Editing an antibody Fv against a Bacillaceae FIMAH domain-containing protein

A valine stands out at the site on this target, a FIMAH domain-containing protein from Bacillaceae. It sits in a loop between two helices, just past a run of acidic residues.

Target sequence: MLNLFEGKEVFRDPTFINASYIKTLVEQFEEDGEIVNHGVARSLQAHLDTVVRFEKLEAAKRIVKHLQRFNKLLDKHKKDGLISEDAYNTLKTCTDSLIKKWQKDCNKDLGYQVDVE

Starting Fv: VH: EVQLLESGGGLVQPGGSLRLSCAASGFTISKYAMSWVRQAPGKGLEWVSAISAIRDKTYYADSVKGRFTISRDNSKNTLYLQMNSLRAEDTAVYYCVKGLEPGRYLGGSALESWGRGTTVTVSS VL: QSVLTQPPSVSEAPGQRVTIACSGSSSNSGYGEFSWYQQLPGKAPTLLIYYNNKRPSGVSDRFSGSKSGTSASLAISGLQSEDEADYYCAATANIEKPAVFGGGTKVTVL

Predicted structure:
Amino acid sequence: MLNLFEGKEVFRDPTFINASYIKTLVEQFEEDGEIVNHGVARSLQAHLDTVVRFEKLEAAKRIVKHLQRFNKLLDKHKKDGLISEDAYNTLKTCTDSLIKKWQKDCNKDLGYQVDVE
Amino acid sequence: EVQLLESGGGLVQPGGSLRLSCAASGFTISKYAMSWVRQAPGKGLEWVSAISAIRDKTYYADSVKGRFTISRDNSKNTLYLQMNSLRAEDTAVYYCVKGLEPGRYLGGSALESWGRGTTVTVSS
Amino acid sequence: QSVLTQPPSVSEAPGQRVTIACSGSSSNSGYGEFSWYQQLPGKAPTLLIYYNNKRPSGVSDRFSGSKSGTSASLAISGLQSEDEADYYCAATANIEKPAVFGGGTKVTVL
């Protein structure tokens, strides 16, 4: 298991980033008290569950759109002090990478797959 | 059985230092968030400091930031509070407190087990 | 600033029901998960209610908690003389202030 709390481990394997991976980050931040309460953690997990479903369908436009909504929620939670700076930065970095991955798929005329997962 | 036994309190002059210890038994402190909570004579409860279970992130009340340091020694199953630059308003009973669930929340919704406290008196 | 406000005291006759309010002043972030603590005279506090309405093993069902918005309430039904104590609510204000206590409420059994 990568050491998610040091930040450097998040960038070692960018090809493994998907919504399920981001869910494991949320669980680990919740377990160490970097998310203020269970309600906030459950809300973040519910959004990521939706993205997991869109990933199985390879629905690139829905993935990108919903991850952009997820980023707005992260911004609000940081502003409101509901998640730590470390949690915000780590989750945001991973989410942005996942958005870029699926935006490349949206730009292809022949399909959604540009890079190997 | 969970037990928390605080020690290291006493009488100290303003500007002095004390180190509180909390010997834990019946659970592994590295698995839980741990807190110090104090109560001045005749007053309510005031949260002082907390340490997270996994990353040992530390948190402090504004009134003690820069003067107090929370830490733990997992090999001794012991929580510490180093108190420096003590002031009269730091006079209180200090409680060691265990979080409710392993690796979870520092929050007030989860302060499960409390020690009997140790008394710190800061007086000239 | 995150402040939890409780009445300083409440009283009621034995067998009756008393409620204790715990109100957040201007904070909205972490006040969704409240806990309550009982402190008997001369004793350390003990956990009475967590996650708004859950009781630890060994706590009587005469104690119940509830939440509405950023406020919480503790109810004690069937009030008994051994319920005379100070009661504190607590919540997480935000990530940097993981525990904030109310000022406490002294319950007196008449």
């Amino acid at each position: 298991m990568l050491n998610l709390f040091e930040g450097k481990e998040v960038f070692r394997d960018p090809t493994f980033i998907n919504a399920s991976y981001i869910k494991t980050l949320v669980e680990q931040f919740e377990e160490d008290g970097e998310i203020v309460n269970h309600g906030v953690a459950r809300s973040l997990q519910a959004h990521l569950d939706t993205v997991v479903r869109f990933e199985k369908l390879e629905a690139a436009k829905r993935i990108v759109k919903h991850l952009q909504r997820f980023n707005k929620l992260l911004d609000k939670h940081k502003k409101d002090g509901l998640i730590s700076e470390d949690a915000y930065n780590t989750l945001k970095t991973c989410t942005d990478s996942l958005i870029k991955k699926w935006q490349k798929d949206c730009n292809k005329d022949l399909g959604y797959q540009v890079d190997v997962e | 059985e969970v037990q928390l036994l605080e020690s290291g309190g006493g009488l100290v002059q303003p500007g002095g230092s004390l180190r509180l210890s909390c010997a834990a038994s019946g659970f592994t402190i590295s698995k839980y968030a741990m807190s110090w909570v104090r109560q001045a004579p005749g007053k309510g409860l005031e949260w002082v400091s907390a340490i997270s279970a996994i990353r040992d992130k530390t948190y402090y009340a504004d009134s003690v930031k820069g003067r107090f340091t929370i830490s733990r020694d997992n090999s001794k199953n012991t929580l510490y509070l180093q108190m420096n630059s003590l002031r009269a308003e730091d006079t209180a009973v200090y409680y060691c407190v265990k979080g409710l669930e392993p690796g979870r929340y520092l929050g007030g919704s989860a302060l499960e087990s409390w020690g009997r406290g140790t008394t710190v008196t800061v007086s000239s | 600033q995150s402040v939890l406000t409780q009445p300083p005291s409440v009283s009621e006759a034995p067998g009756q029901r008393v409620t204790i309010a715990c109100s957040g002043s201007s904070s909205n972030s972490g006040y969704g998960e409240f806990s309550w603590y009982q402190q008997l005279p001369g004793k350390a506090p003990t956990l009475l209610i967590y996650y708004n309405n859950k009781r630890p093993s060994g706590v009587s069902d005469r104690f119940s908690g509830s939440k509405s918005g950023t406020s919480a309430s503790l109810a004690i039904s069937g009030l008994q003389s051994e319920d005379e104590a100070d009661y504190y609510c607590a919540a997480t204000a935000n990530i940097e202030k993981p525990a904030v206590f109310g000022g406490g409420t002294k319950v007196t059994v008449l």

Nothing here is measured: structures and outcomes alike are computed predictions. Binder residues are marked VH or VL, and numbering is sequential along each chain.

Step 1 makes VH Y105G in CDR-H3, where the tyrosine lies against target V36 and N37. Following this edit, the complex shows improved predicted binding, and the edit is kept. The glycine only grazes target E30, but VH R55 and Y59 gain polar contacts with target D32, and VH L106 meets target G33. VH I54 lets go of target E31 and D32. Removing the ring probably lets the loops settle differently.

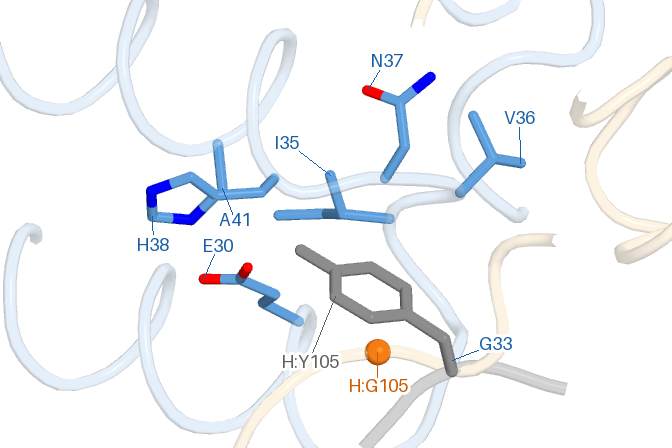
VH Y105G near target E30, V36 and N37, with the old side chain gray, the new one orange and target residues blue. Each close-up shows one of several predicted models, with close polar atoms joined by dashes; the text goes by what most predictions agree on, which may be fewer bonds.

Step 2 makes VH R55V in CDR-H2. The arginine touches target Q28 and forms salt bridges with target E31 and D32. With valine, predicted binding comes out far weaker than for the best design so far. No reliable pose emerges, plausibly because a short, uncharged side chain cannot pair with these acids.

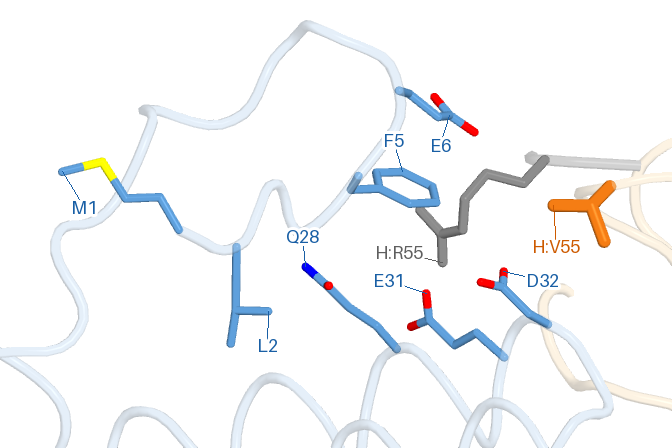
VH R55V near target Q28, E31 and D32.

Step 3 makes VL E33D in CDR-L1. The glutamate rests against target N37 and H38 and hydrogen-bonds to the backbone of target H38 and G39. For this variant, the interface is predicted to bind far worse, and its placement is uncertain. The charge is unchanged, so aspartate probably lacks the reach to meet that backbone.

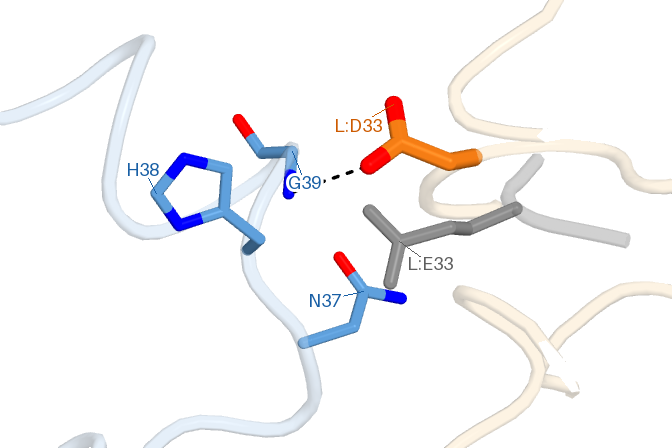
VL E33D near target N37, H38 and G39.

Step 4 combines VH Y59I in CDR-H2 with VL N28F in CDR-L1. The tyrosine hydrogen-bonds to the backbone of target D32 and G33, while the asparagine has no lasting contact. Following these edits, modelled binding is essentially unchanged, and neither is kept. Neither new residue holds onto the target, and the pose shifts. VH I54 regains target E31 and D32, perhaps offsetting salt bridges lost by VH R55 and K57.

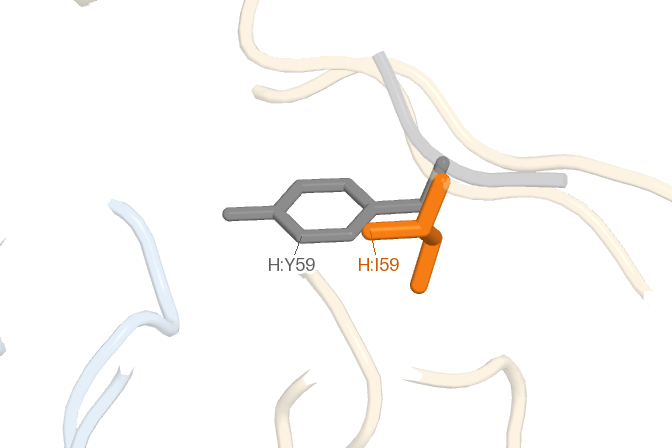
VH Y59I, with the old binder laid onto the new pose and no target residue close enough to draw.

Step 5 makes VH G103K in CDR-H3, where the glycine brushes target E31. With lysine, predicted binding comes out far weaker than for the best design so far. There is no dependable pose to inspect, but a long side chain may fit poorly here despite the nearby acid.

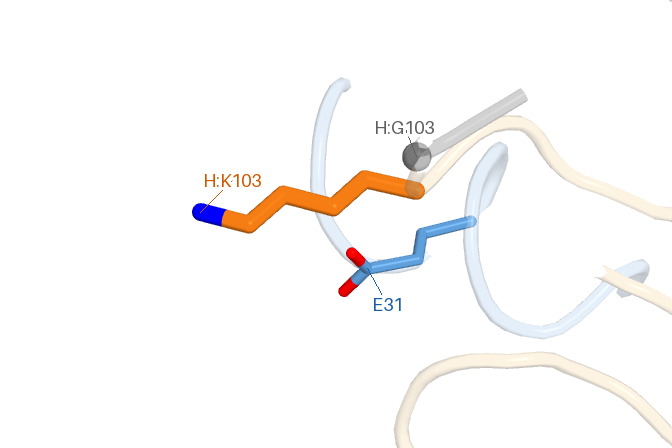
VH G103K laid onto the earlier design's pose, beside target E31.

Step 6 makes VL I95F in CDR-L3. The isoleucine nestles among target E34, I35, V36, I83 and S84, with a backbone-to-backbone hydrogen bond to target G81. For this variant, the interface is predicted to bind far worse. The Fv finds no convincing position, which suggests the ring is too bulky for the space between these target loops.

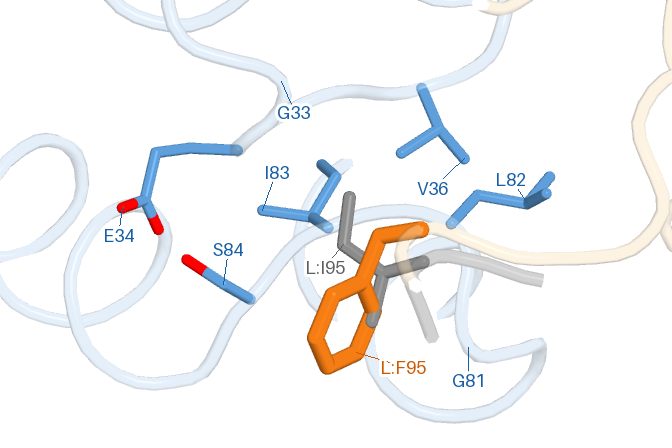
VL I95F near target E34, V36, G81 and I83.

Step 7 pairs VH R104G in CDR-H3 with VL Y31D in CDR-L1. The arginine leans on target H38, and the tyrosine just reaches target N37. Following these edits, the complex shows greatly impaired predicted binding, with no trustworthy pose. Losing the arginine or adding an acid near an acidic site could be responsible, and the two cannot be separated.

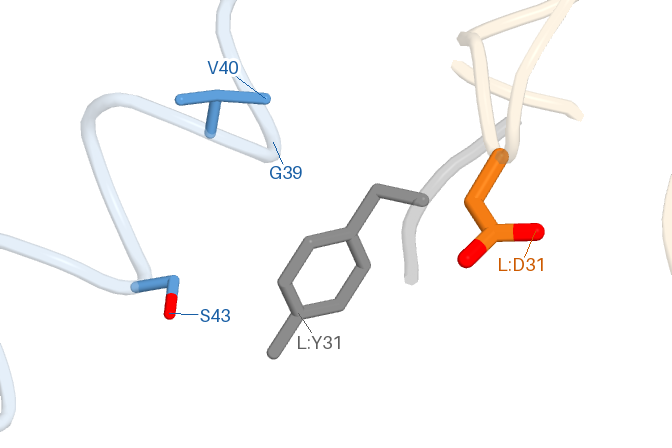
VL Y31D near target G39, V40 and S43.

Step 8 makes VL T92N and VL I95T in CDR-L3. The old threonine touches target V36, and the isoleucine sits between the target loops carrying V36 and I83. With both edits, predicted binding comes out stronger than for the best design so far, and both are kept. VL N92 adds a hydrogen bond to the backbone of target V36, while VL T95 retains the bond to target G81 and similar packing. VL Y31 now engages target N37, V40 and H77. A closer VL fit may explain the gain, though neither edit can be credited alone.

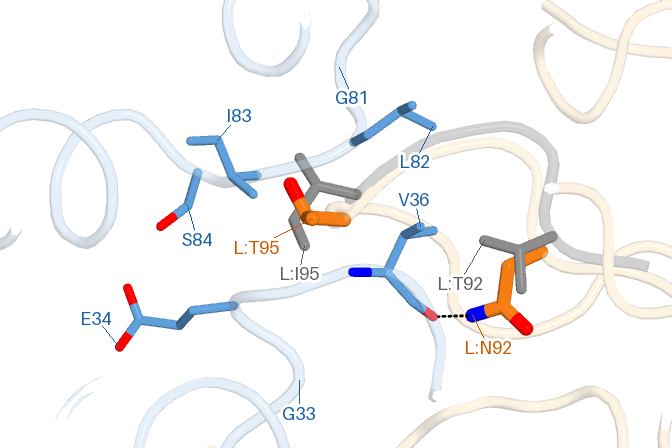
VL T92N and VL I95T near target V36, G81, L82 and I83.

Step 9 makes VH G103S, where the glycine skims target E30 and E31. For this variant, the interface is predicted to bind about the same, and glycine stays. Serine rests on target E31 and seems small enough to be accommodated.

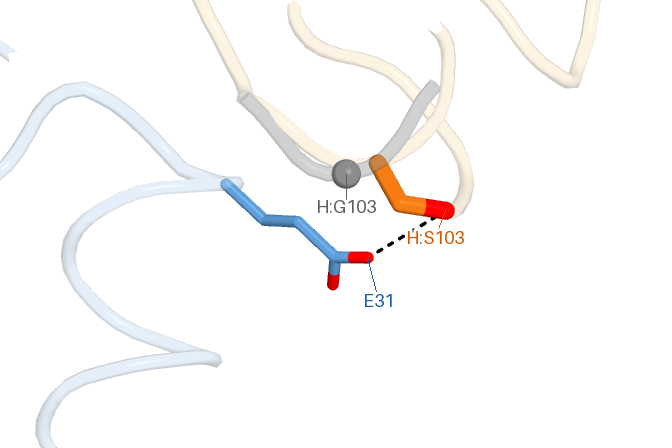
VH G103S beside target E31.

Step 10 makes VH G103E, replacing the same glycine beside target E30 and E31. Following this edit, the complex shows impaired predicted binding. The glutamate finds no stable partner on the target, although VH R104 gains a salt bridge with target E30. Since lysine also fares badly and serine is tolerated, size seems a likelier cause than charge alone.

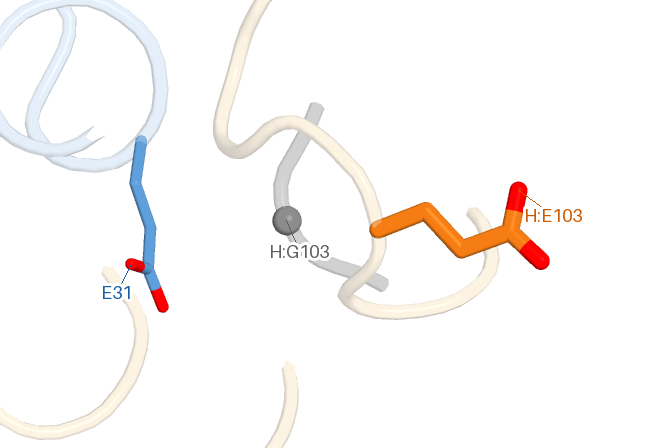
VH G103E beside target E31.

Step 11 makes VH Y59F. The tyrosine hydrogen-bonds to the backbone of target D32 and lies on target G33. With phenylalanine, predicted binding comes out about equal to the best design so far, and tyrosine stays. The ring covers both target residues and VH K57 meets target D32, which may make up for the missing hydroxyl.

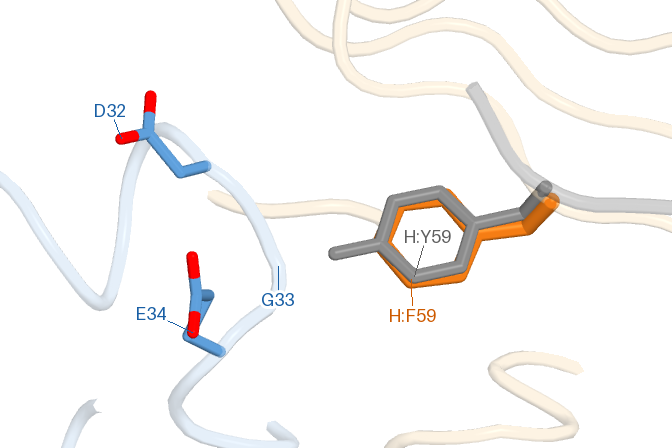
VH Y59F near target D32, G33 and E34.

Step 12 makes VL N94S in CDR-L3, where the asparagine touches target G81. For this variant, the interface is expected to bind much as before, and the edit is dropped. Serine makes the same contact, so the amide appears dispensable.

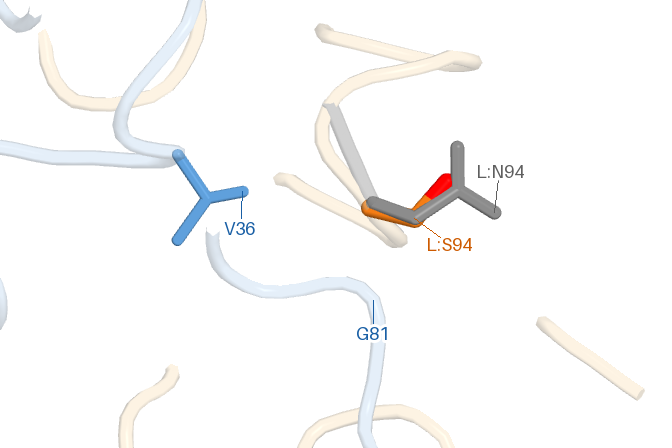
VL N94S near target V36 and G81.

Step 13 makes VL Y31S. The tyrosine lies against target V40, H77 and L82, and its backbone hydrogen-bonds to target N37. Following this edit, computed binding is about unchanged, and tyrosine stays. Serine hydrogen-bonds to target N37 and VL Y51 regains contact with target H38, possibly compensating for the ring.

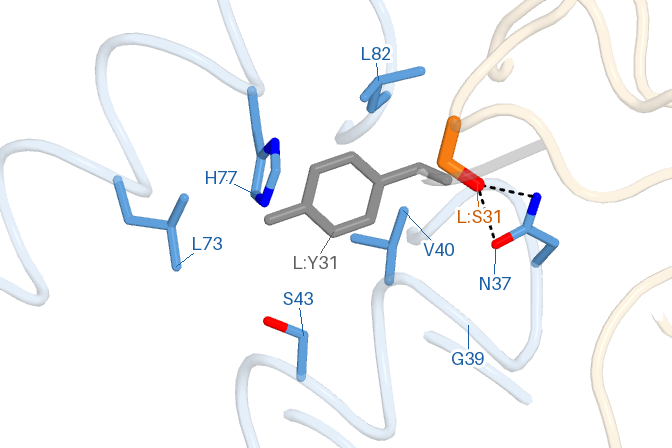
VL Y31S near target N37, V40, H77 and L82.

Step 14 makes VH R104Y and VH L106R in CDR-H3. The old arginine hydrogen-bonds to target H38, and the leucine covers target G33. With both edits, predicted binding comes out weaker than for the best design so far. VH Y104 touches target E27 instead, while VH R106 still meets target G33. The lost bond to the histidine is a plausible cause, but either edit could contribute.

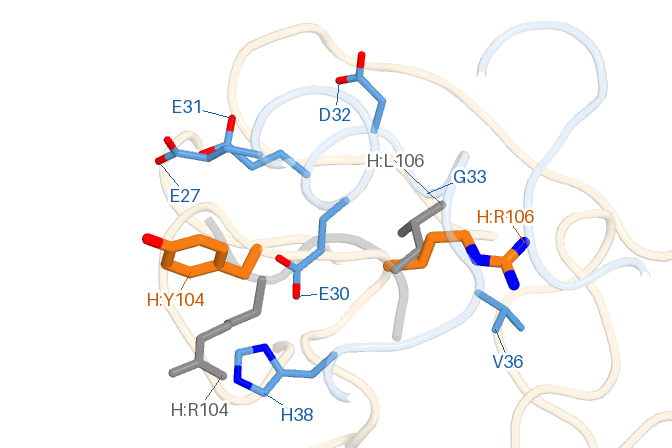
VH R104Y and VH L106R near target E27, G33 and H38.

Step 15 makes VL T95A. The threonine contacts target E34, I35, V36, L82 and I83 and bonds through its backbone to target G81. For this variant, the interface is predicted to bind far worse, and the pose is unresolved. Alanine probably leaves too much of the space between the loops empty.

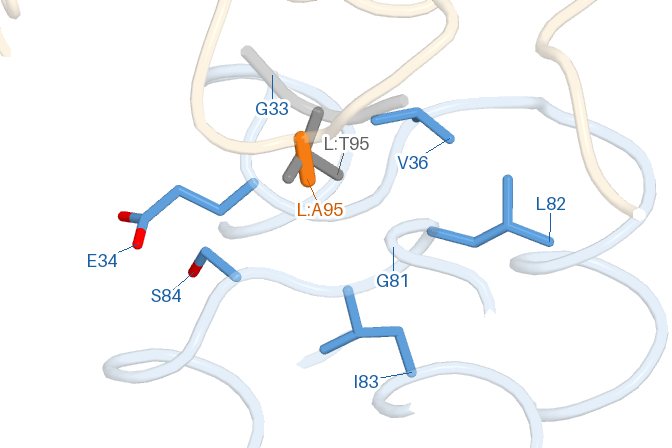
VL T95A near target E34, V36, L82 and I83.

Step 16 makes VL N92S. The asparagine rests on target V36 and hydrogen-bonds to its backbone. Following this edit, the complex shows improved predicted binding, and the edit is kept. Serine preserves the hydrogen bond without the packing, and VH A53 gains contact with target E31. The smaller residue may ease the fit, but the contacts do not clearly explain the gain.

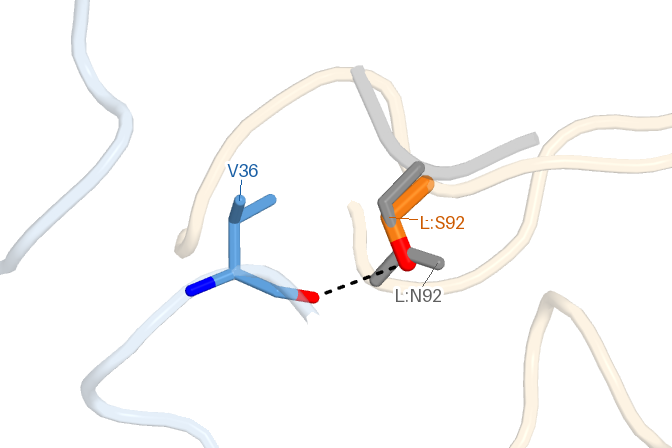
VL N92S beside target V36.

The best design overall comes from step 16. It carries VH Y105G, VL T92S and VL I95T relative to the start and is predicted to bind far better, with a confidently modelled interface.

Final Fv: VH: EVQLLESGGGLVQPGGSLRLSCAASGFTISKYAMSWVRQAPGKGLEWVSAISAIRDKTYYADSVKGRFTISRDNSKNTLYLQMNSLRAEDTAVYYCVKGLEPGRGLGGSALESWGRGTTVTVSS VL: QSVLTQPPSVSEAPGQRVTIACSGSSSNSGYGEFSWYQQLPGKAPTLLIYYNNKRPSGVSDRFSGSKSGTSASLAISGLQSEDEADYYCAASANTEKPAVFGGGTKVTVL

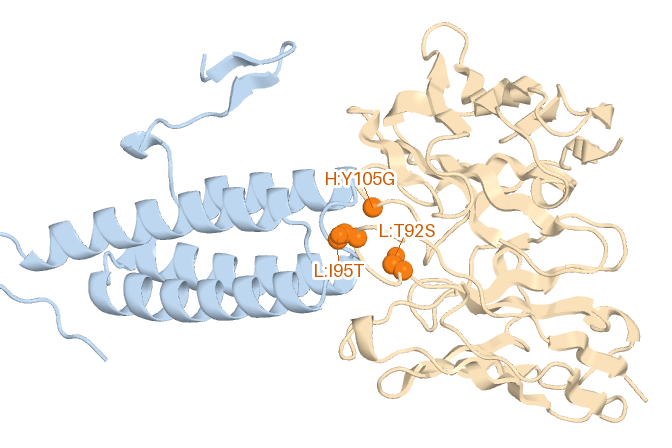
The whole final complex, with the target pale blue, the binder pale orange and side chains that differ from the start as orange spheres.

The predictions favor a binder that follows the target from E30 to G39 and also reaches the target loop around G81. Arginine at VH 55 pairs with target E31 and D32, and glutamate at VL 33 reaches the backbone of target H38 and G39. A medium, branched residue at VL 95, threonine or isoleucine, fills the space beside target V36. Around these, the predictions prefer serine at VL 92 for its bond to the target backbone, glycine at VH 105, and glycine or serine at VH 103. Arginine at VH 104 looks worth keeping, though it is only ever replaced alongside another edit.

VH 59, VL 94 and, at least for serine, VL 31 tolerate change. The changes that the predictions disfavor are removing the long, charged side chain at VH 55, shortening the acid at VL 33, placing a ring or an alanine at VL 95, and putting a long side chain of either charge at VH 103.